Fitting a nanobody to an acyl-CoA thioesterase

A tryptophan on a short stretch of helix is the most distinctive residue of this site on an acyl-CoA thioesterase from an Actinomycetota bacterium. The binder is a nanobody, and both chains are numbered sequentially, without an antibody numbering scheme. All structures and binding effects here are computed, and none has been measured.

Target sequence: MYVARVALRWSDMDALGHINNSEYLRYLEQARIEFLADAAAAGVRREAGLLVARHEVDYRKPMPYRREPVEIATWVDKIGTTSFTFGHEVIADEVVHARARTVIVCIDEQSRPTPVPTSLRKHLEGFTR

Starting nanobody: QVQLQESGGGLVQAGGSLRLSCAASGRTFGIYAMAWFRQTPGKEREFVAAIYFLNGLTLYADSVKGRLTISRGNAKNTVSLQMNVLKPDDTAVYYCAALSKQRGSNIMYWGQGTQVTVSS

Modelled complex:
């Protein structure tokens, strides 16, 4: 399981003083960027484009502003032929505030689906649950 | 467009008190929260306190709890920061900020800042 730490901004809060629901997608994006940067540092080659095809988000408990970063737990739920699915949990103070799934499709230069590259597939297999 | 005007900064001895005020003017109809931040040279702006207008919720940085108090002023879209038992570490430029909802997006506005200097 991969864990990223993401700082909140006070401007992320809605009128009730809780994280605006739309901001959760930005936190998930930051966690994916860090996951893929670590994959590249581990030798995974950049051989395909990656496109978000779908998000599913369950908002479990409102999250107030806090100065300390929140934790984004990330794992791989599924690896298909041309796509893979991340699972995520957004965690603060040991409380799960949101659960999510994100479907990523690998694409070629014409934005057509292409097989998950072998080096990426091998790396993703290390984070399956 | 929203303009924020701070007042009340100045020089004070350690252990003293100051009261900062901030008033929003212009297109203020969407403002739902106001806050104070502070900055010392060479560092990023630091959250100090916020107040949310709908539910009255207040939030404070741990470093200021019990000493600084944010409250609404008498006029709409006005907040104040009562600063008690001031320490030299509280020396900073204090910025007012406001959050406004416009067309589904949150927009943050900043004041120009007011200097607070706490001498030992």
């Amino acid at each position: 399981m991969y864990v990223a730490r993401v700082a909140l901004r006070w401007s992320d809060m809605d009128a009730l003083g809780h994280i605006n629901n739309s901001e959760y997608l930005r936190y998930l994006e930051q966690a994916r960027i860090e996951f893929l940067a670590d994959a590249a540092a581990a030798g995974v080659r950049r051989e395909a484009g990656l496109l978000v095809a779908r998000h599913e988000v369950d908002y479990r408990k409102p999250m107030p502003y806090r100065r300390e970063p929140v934790e984004i737990a990330t794992w791989v739920d599924k690896i298909g032929t041309t796509s893979f699915t991340f699972g995520h949990e957004v965690i603060a103070d040991e409380v799960v505030h949101a659960r999510a799934r994100t479907v990523i499709v690998c694409i070629d230069e014409q934005s057509r689906p292409t097989p998950v590259p072998t080096s990426l597939r091998k790396h993703l297999e290390g984070f399956t649950r | 467009q929203v303009q924020l005007q701070e007042s009340g900064g100045g020089l004070v001895q350690a252990g003293g008190s100051l009261r900062l005020s901030c008033a929003a003017s212009g297109r203020t109809f969407g403002i739902y929260a106001m806050a104070w931040f502070r900055q010392t040279p060479g560092k990023e702006r630091e959250f100090v306190a916020a107040i949310y207008f709908l539910n009255g919720l207040t939030l404070y940085a741990d470093s200021v709890k019990g000493r600084l108090t944010i409250s609404r002023g008498n006029a709409k879209n006005t907040v104040s920061l009562q600063m008690n038992v001031l320490k030299p570490d509280d020396t900073a430029v204090y910025y007012c900020a406001a959050l406004s909802k416009q067309r589904g997006s949150n927009i943050m506005y900043w004041g120009q800042g007011t200097q607070v200097t706490v001498s030992s």

At the start, target W10 lies among nanobody A33, A35, F37, F47, A50, Y52, L99 and M108. Beyond it, the target offers mainly backbone for hydrogen bonding: S11 and M13 to nanobody N106, M13 also to nanobody Y32, and L16 to nanobody N55. Every substitution below is in the nanobody, and each variant is made from, and compared with, the best design so far.

1. A33->P/L54->I is predicted to bind much worse. Before the change, A33 in CDR1 touches target W10 and L54 in CDR2 rests against target L16; afterwards the nanobody cannot be placed reliably. Proline may distort the backbone beside the tryptophan, though its effect cannot be separated from that of isoleucine.

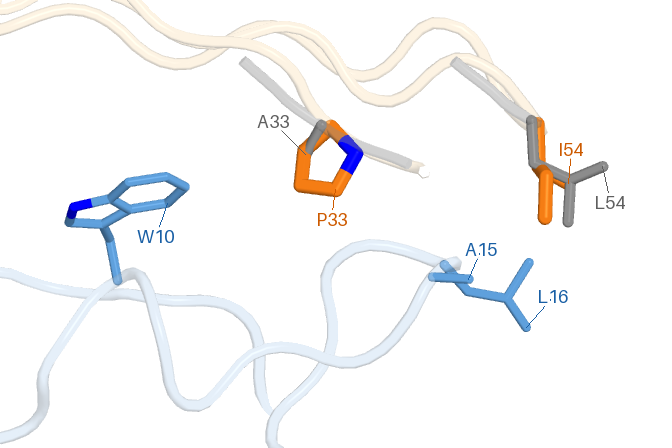
L54->I and A33->P near target W10, A15 and L16, with old side chains gray, new ones orange and target residues blue. Dashes in these pictures mark polar contacts in a single prediction; the text follows the consensus of the predictions, so the two can differ.

2. A50->L/L54->V/N55->V/N106->M is expected to reduce affinity sharply. No convincing complex forms. Both asparagines hydrogen bond to target backbone, which valine and methionine side chains cannot do, and leucine at 50 may also crowd target W10.

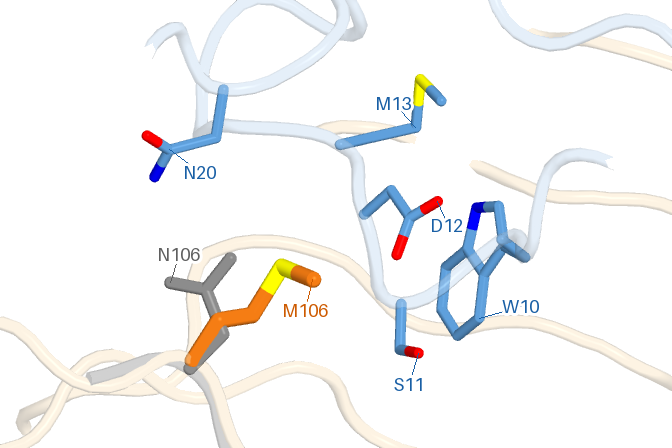
N106->M, overlaid on the earlier pose, near target S11, D12 and M13.

3. A33->M/L54->G is expected to hurt badly. The binding pose becomes uncertain. Methionine may be too long for the space beside target W10, while glycine removes the side chain that lies against target L16.

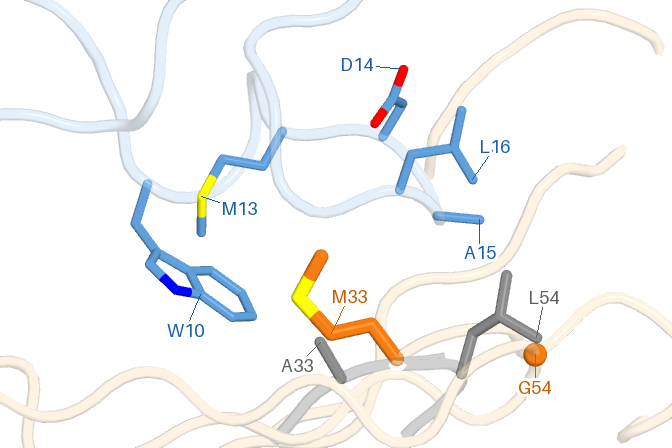
L54->G and A33->M with target W10, M13 and L16.

4. Y32->I/K101->R/S105->T/M108->E is predicted to leave binding about the same, so the starting design stays. I32 touches target A15 but lacks the tyrosine's bond to target M13, while E108 keeps methionine's contacts and adds a hydrogen bond to target S11. Positions 101 and 105 remain peripheral. Target W10 loses its contacts with nanobody A33 and A50 and its bond to Y52, so gains and losses may cancel.

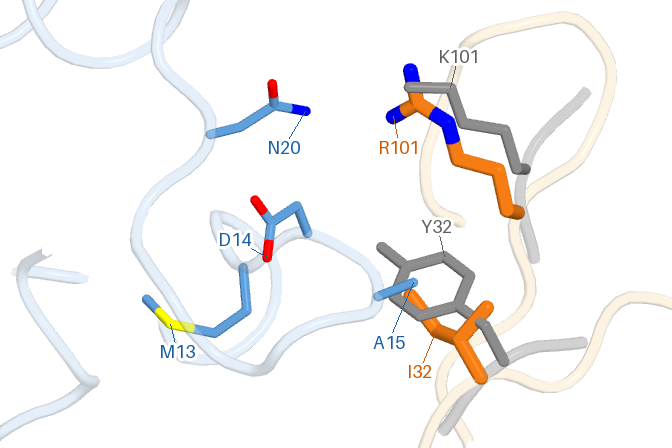
Y32->I and K101->R with target M13, D14, A15 and N20.

5. With Y32->E/A35->P/L59->M/A97->S, the nanobody is predicted to bind far worse. It finds no dependable pose. Glutamate may be repelled by target D14, which the tyrosine contacts, and proline may disrupt the strand beneath target W10. The original residues at 59 and 97 only graze the target.

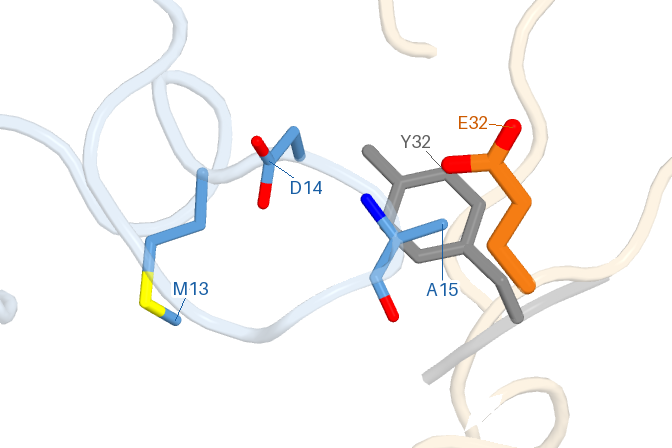
Y32->E beside target M13, D14 and A15.

6. Y52->W/L59->R is expected to enhance affinity, and both substitutions are carried forward. W52 gives up the tyrosine's hydrogen bond to target W10 but still covers target W10, M13 and G17, and now reaches A15 and bonds to the backbone of D14. Position 59 trades a glancing contact with target Y65 for equally light ones with G17 and P64. Elsewhere, nanobody A33 leaves target W10, and nanobody D62 is no longer near the like-charged target E68. The larger ring's fit against the loop seems the likeliest gain, though it is not tested alone.

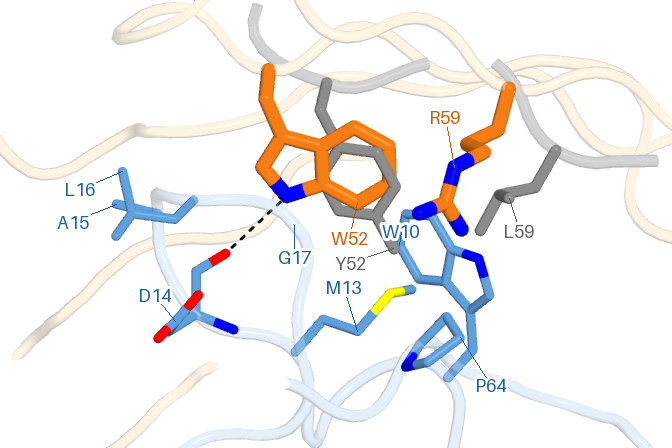
Y52->W and L59->R with target W10, M13, D14, G17 and P64.

7. Y32->I/W52->Y/T58->L/R59->L is expected to reduce affinity greatly. The complex is no longer well defined. This undoes variant 6 and removes the side chains at 32 and 52 that bond to the backbone of target M13 and D14. Losing both may be too much, although T58, which has no lasting target contact, could matter indirectly.

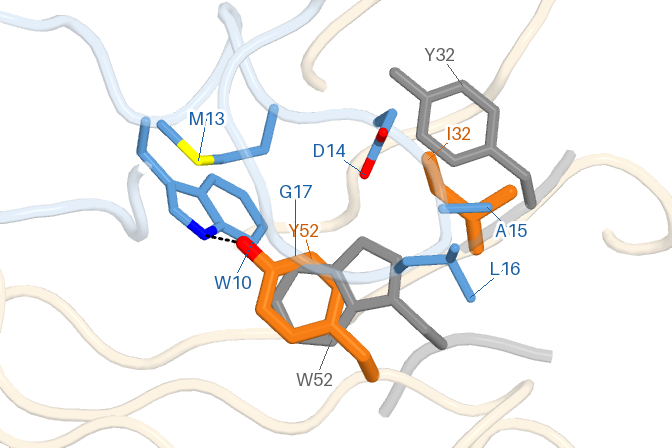
W52->Y and Y32->I with target W10 and M13 through G17.

8. L54->Y/N106->Y is predicted to bind much worse. No reliable pose remains. The compact amide of N106 bonds to the backbone of target S11 and M13, an arrangement a long aromatic side chain probably cannot copy. The other tyrosine may fit poorly against target L16.

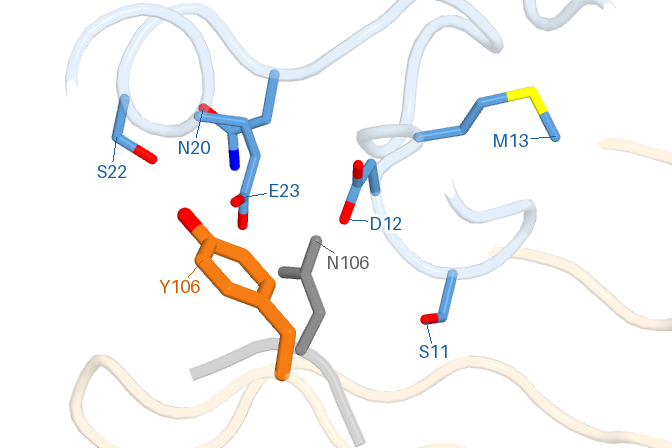
N106->Y, overlaid on the earlier pose, near target S11, M13, N20 and E23.

9. W52->M/L54->P/L57->F/N106->I is expected to hurt severely. All four original residues engage the target between W10 and G17, with nanobody L57 lying on G17 itself, and without them the placement is unresolved. The loss of hydrogen bonding side chains at 52 and 106 is one plausible cause.

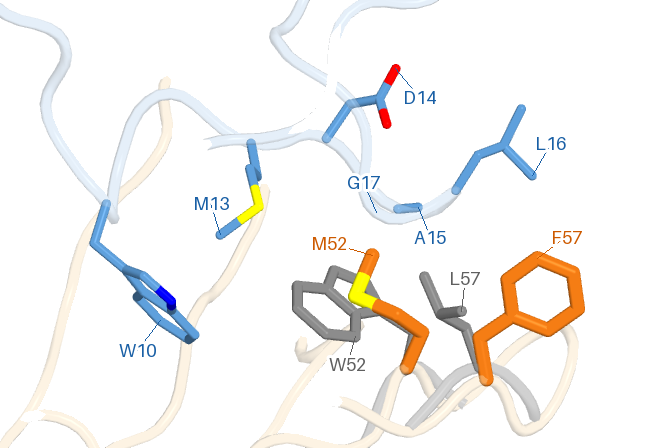
W52->M and L57->F, overlaid on the earlier pose, near target W10, D14 and G17.

10. For A50->F/L99->Y, the prediction is far worse binding. Both original side chains contact target W10, and L99 also meets target S11. The variant has no credible pose, perhaps because two new rings fill the space the tryptophan needs.

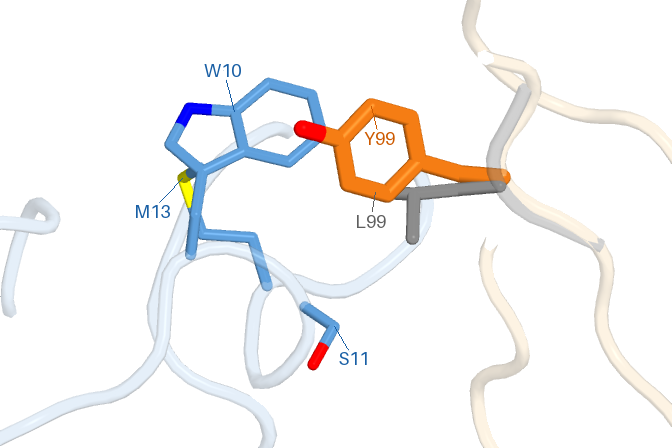
L99->Y, overlaid on the earlier pose, near target W10, S11 and M13.

11. Y32->I/A33->S/K101->R/S105->V is predicted to bind better and becomes the best design so far. Where A33 has no lasting contact, S33 touches target W10 and hydrogen bonds to it. I32 stays against target D14 and A15 without the bond to M13, while R101 only brushes target N20 and V105 stays clear. Nanobody W52 gains target L16 and Y65, nanobody F47 gains Y65 too, and nanobody A50 loses W10. A small hydroxyl beside the indole is an appealing explanation, but four substitutions share the result.

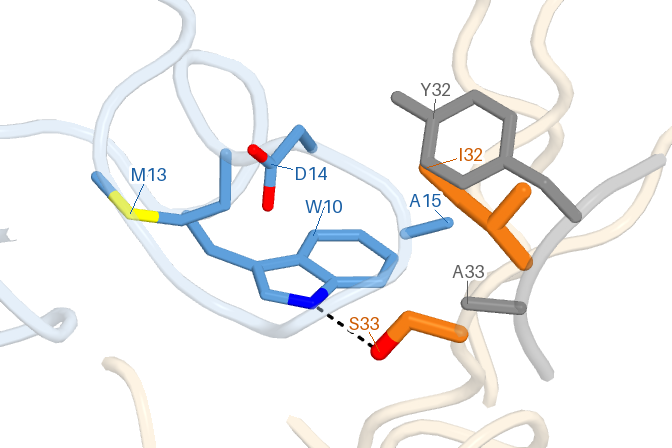
Y32->I and A33->S with target W10, M13, D14 and A15.

12. W52->M/L57->M is expected to reduce affinity steeply. By now W52 spans target W10, much of the following loop and Y65, while L57 covers target G17. Methionine offers neither the indole's flat face nor its NH for the backbone of target D14, which may be why no clear pose survives.

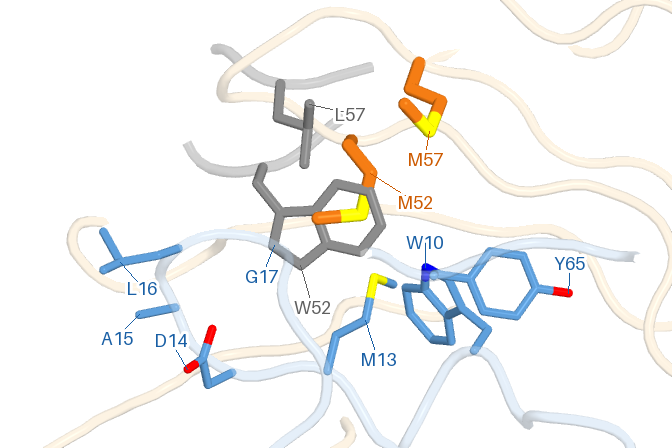
W52->M and L57->M with target W10, D14, G17 and Y65.

13. S33->F/A35->M/W52->Q/N106->Y is predicted to bind worse. The nanobody adopts a different pose, and all four positions leave the region around target W10. F33 meets target I33, M35 grazes target A37, and Q52 bonds to target Q30. Y106 bonds to target E29, R32 and the backbone of L50, and lies against target I33, L36 and L50. Added bulk at 33 and 35 may close the tryptophan pocket, and the new contacts apparently do not compensate.

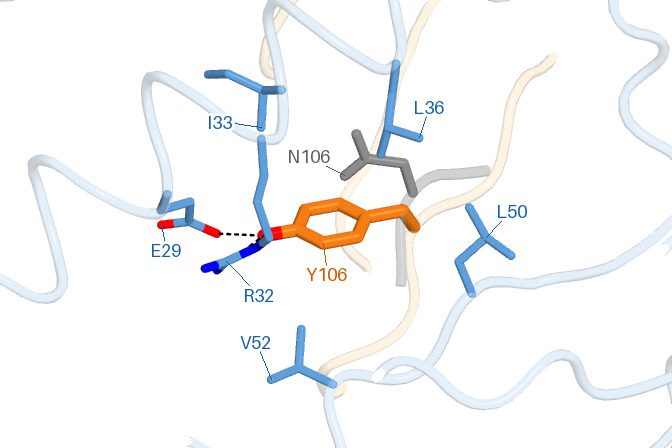
N106->Y, with the earlier nanobody overlaid on the variant's pose, near target E29, R32, I33 and L50.

14. S33->A/N55->Y is expected to hurt a great deal. A33 loses both the contact and the hydrogen bond with target W10, and Y55 still touches target L16 but no longer bonds to its backbone. The packing gained by nanobody F47 and W52 in variant 11 disappears, and A50 returns to target W10. This supports a role for serine in seating the interface, although either lost bond could be costly.

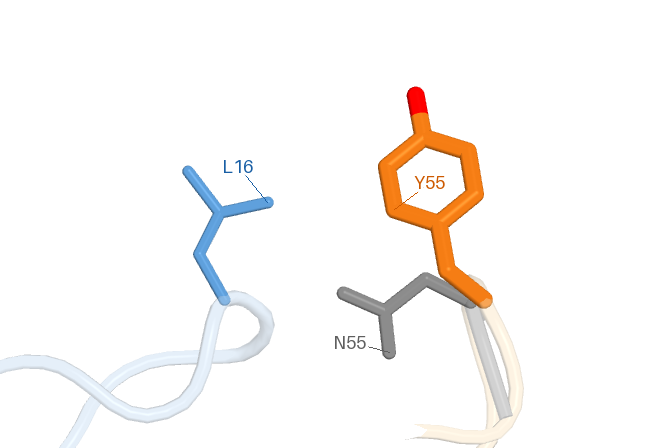
N55->Y beside target L16, with the earlier nanobody overlaid on the variant's pose.

15. N55->I/N106->M is predicted to bind far worse. I55 keeps contact with target L16 without the hydrogen bond, and M106 merely skims target M13 where asparagine bonds to both S11 and M13. Nanobody W52 also loses target L16. With only the asparagines changed, this is the clearest sign that hydrophobic contact cannot replace the bonds this pair makes.

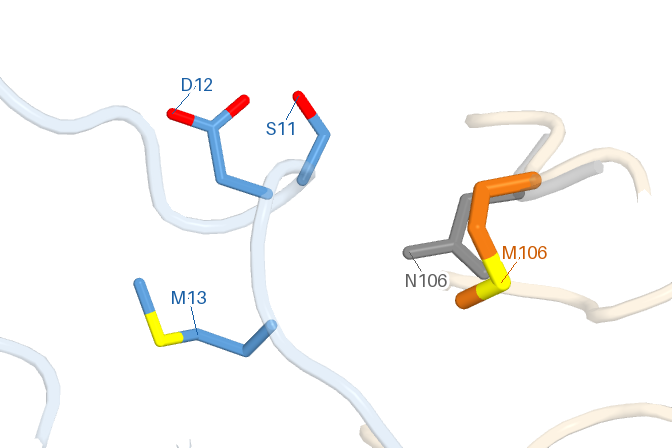
N106->M beside target S11, D12 and M13.

16. F29->S/M108->V is expected to help, and both substitutions are kept. V108 stays on target W10 but drops methionine's contact with target S11, and position 29 has no lasting contact before or after. A shorter, less flexible side chain may suit the pocket wall, but the contacts do not explain the gain.

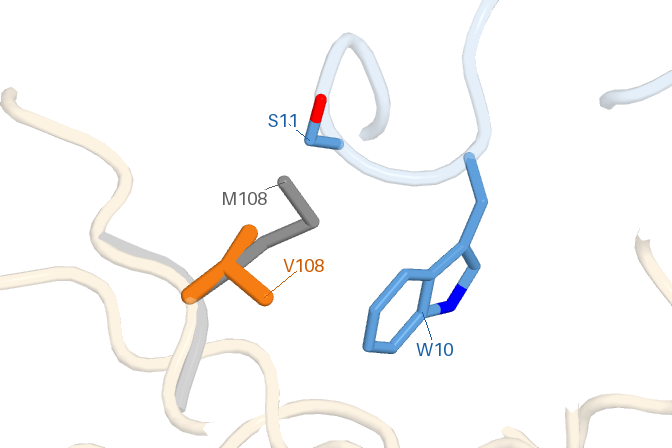
M108->V beside target W10 and S11.

17. S33->D/N55->H is expected to reduce affinity sharply. The nanobody has no trustworthy pose. Aspartate would put a charge where serine bonds to target W10, probably at a cost in desolvation, and histidine may miss asparagine's bond to the backbone of target L16.

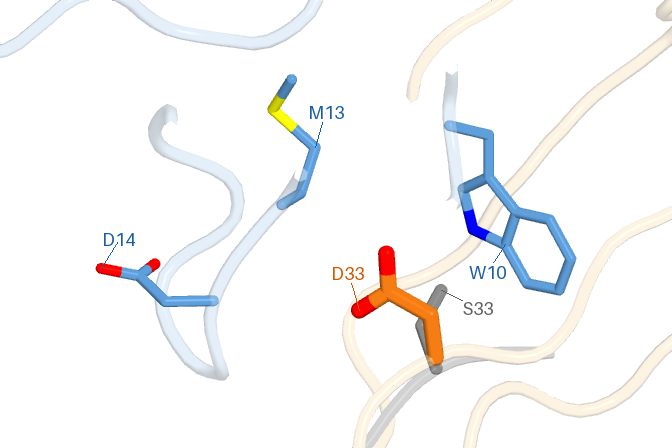
S33->D, overlaid on the earlier pose, near target W10, M13 and D14.

The best design overall is variant 16, which carries F29->S/Y32->I/A33->S/Y52->W/L59->R/K101->R/S105->V/M108->V. It is predicted to bind far better than the start, with moderate confidence in the modelled interface. In this complex R59 lies against target Y65 and bonds to its backbone, while nanobody D62 is again close to target E68.

Final nanobody: QVQLQESGGGLVQAGGSLRLSCAASGRTSGIISMAWFRQTPGKEREFVAAIWFLNGLTRYADSVKGRLTISRGNAKNTVSLQMNVLKPDDTAVYYCAALSRQRGVNIVYWGQGTQVTVSS

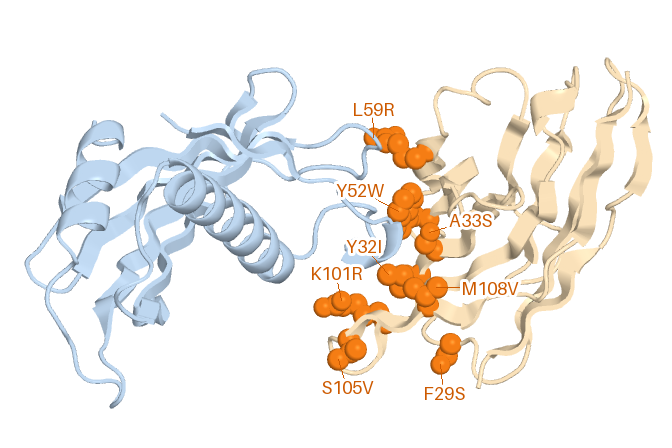
The whole final complex, with the target pale blue, the nanobody pale orange and side chains that differ from the start as orange spheres.

The predictions favor a binder that leaves room for target W10 and hydrogen bonds to the backbone that follows it. The preferred pocket has small residues at nanobody 33 and 35, serine and alanine, with a hydrophobic lining of F37, A97, L99 and V108. Tryptophan at 52 links that pocket to the target loop, leucines at 54 and 57 cover target L16 and G17, and asparagines at 55 and 106 hold the target backbone. Position 32 can take tyrosine or isoleucine, depending on the other substitutions.

Because every variant combines substitutions, these single-position preferences are inferences. With that caveat, the predictions argue against bulky residues or proline at the pocket's small positions, acidic residues at 32 or 33, and giving up W52, L54 or either asparagine.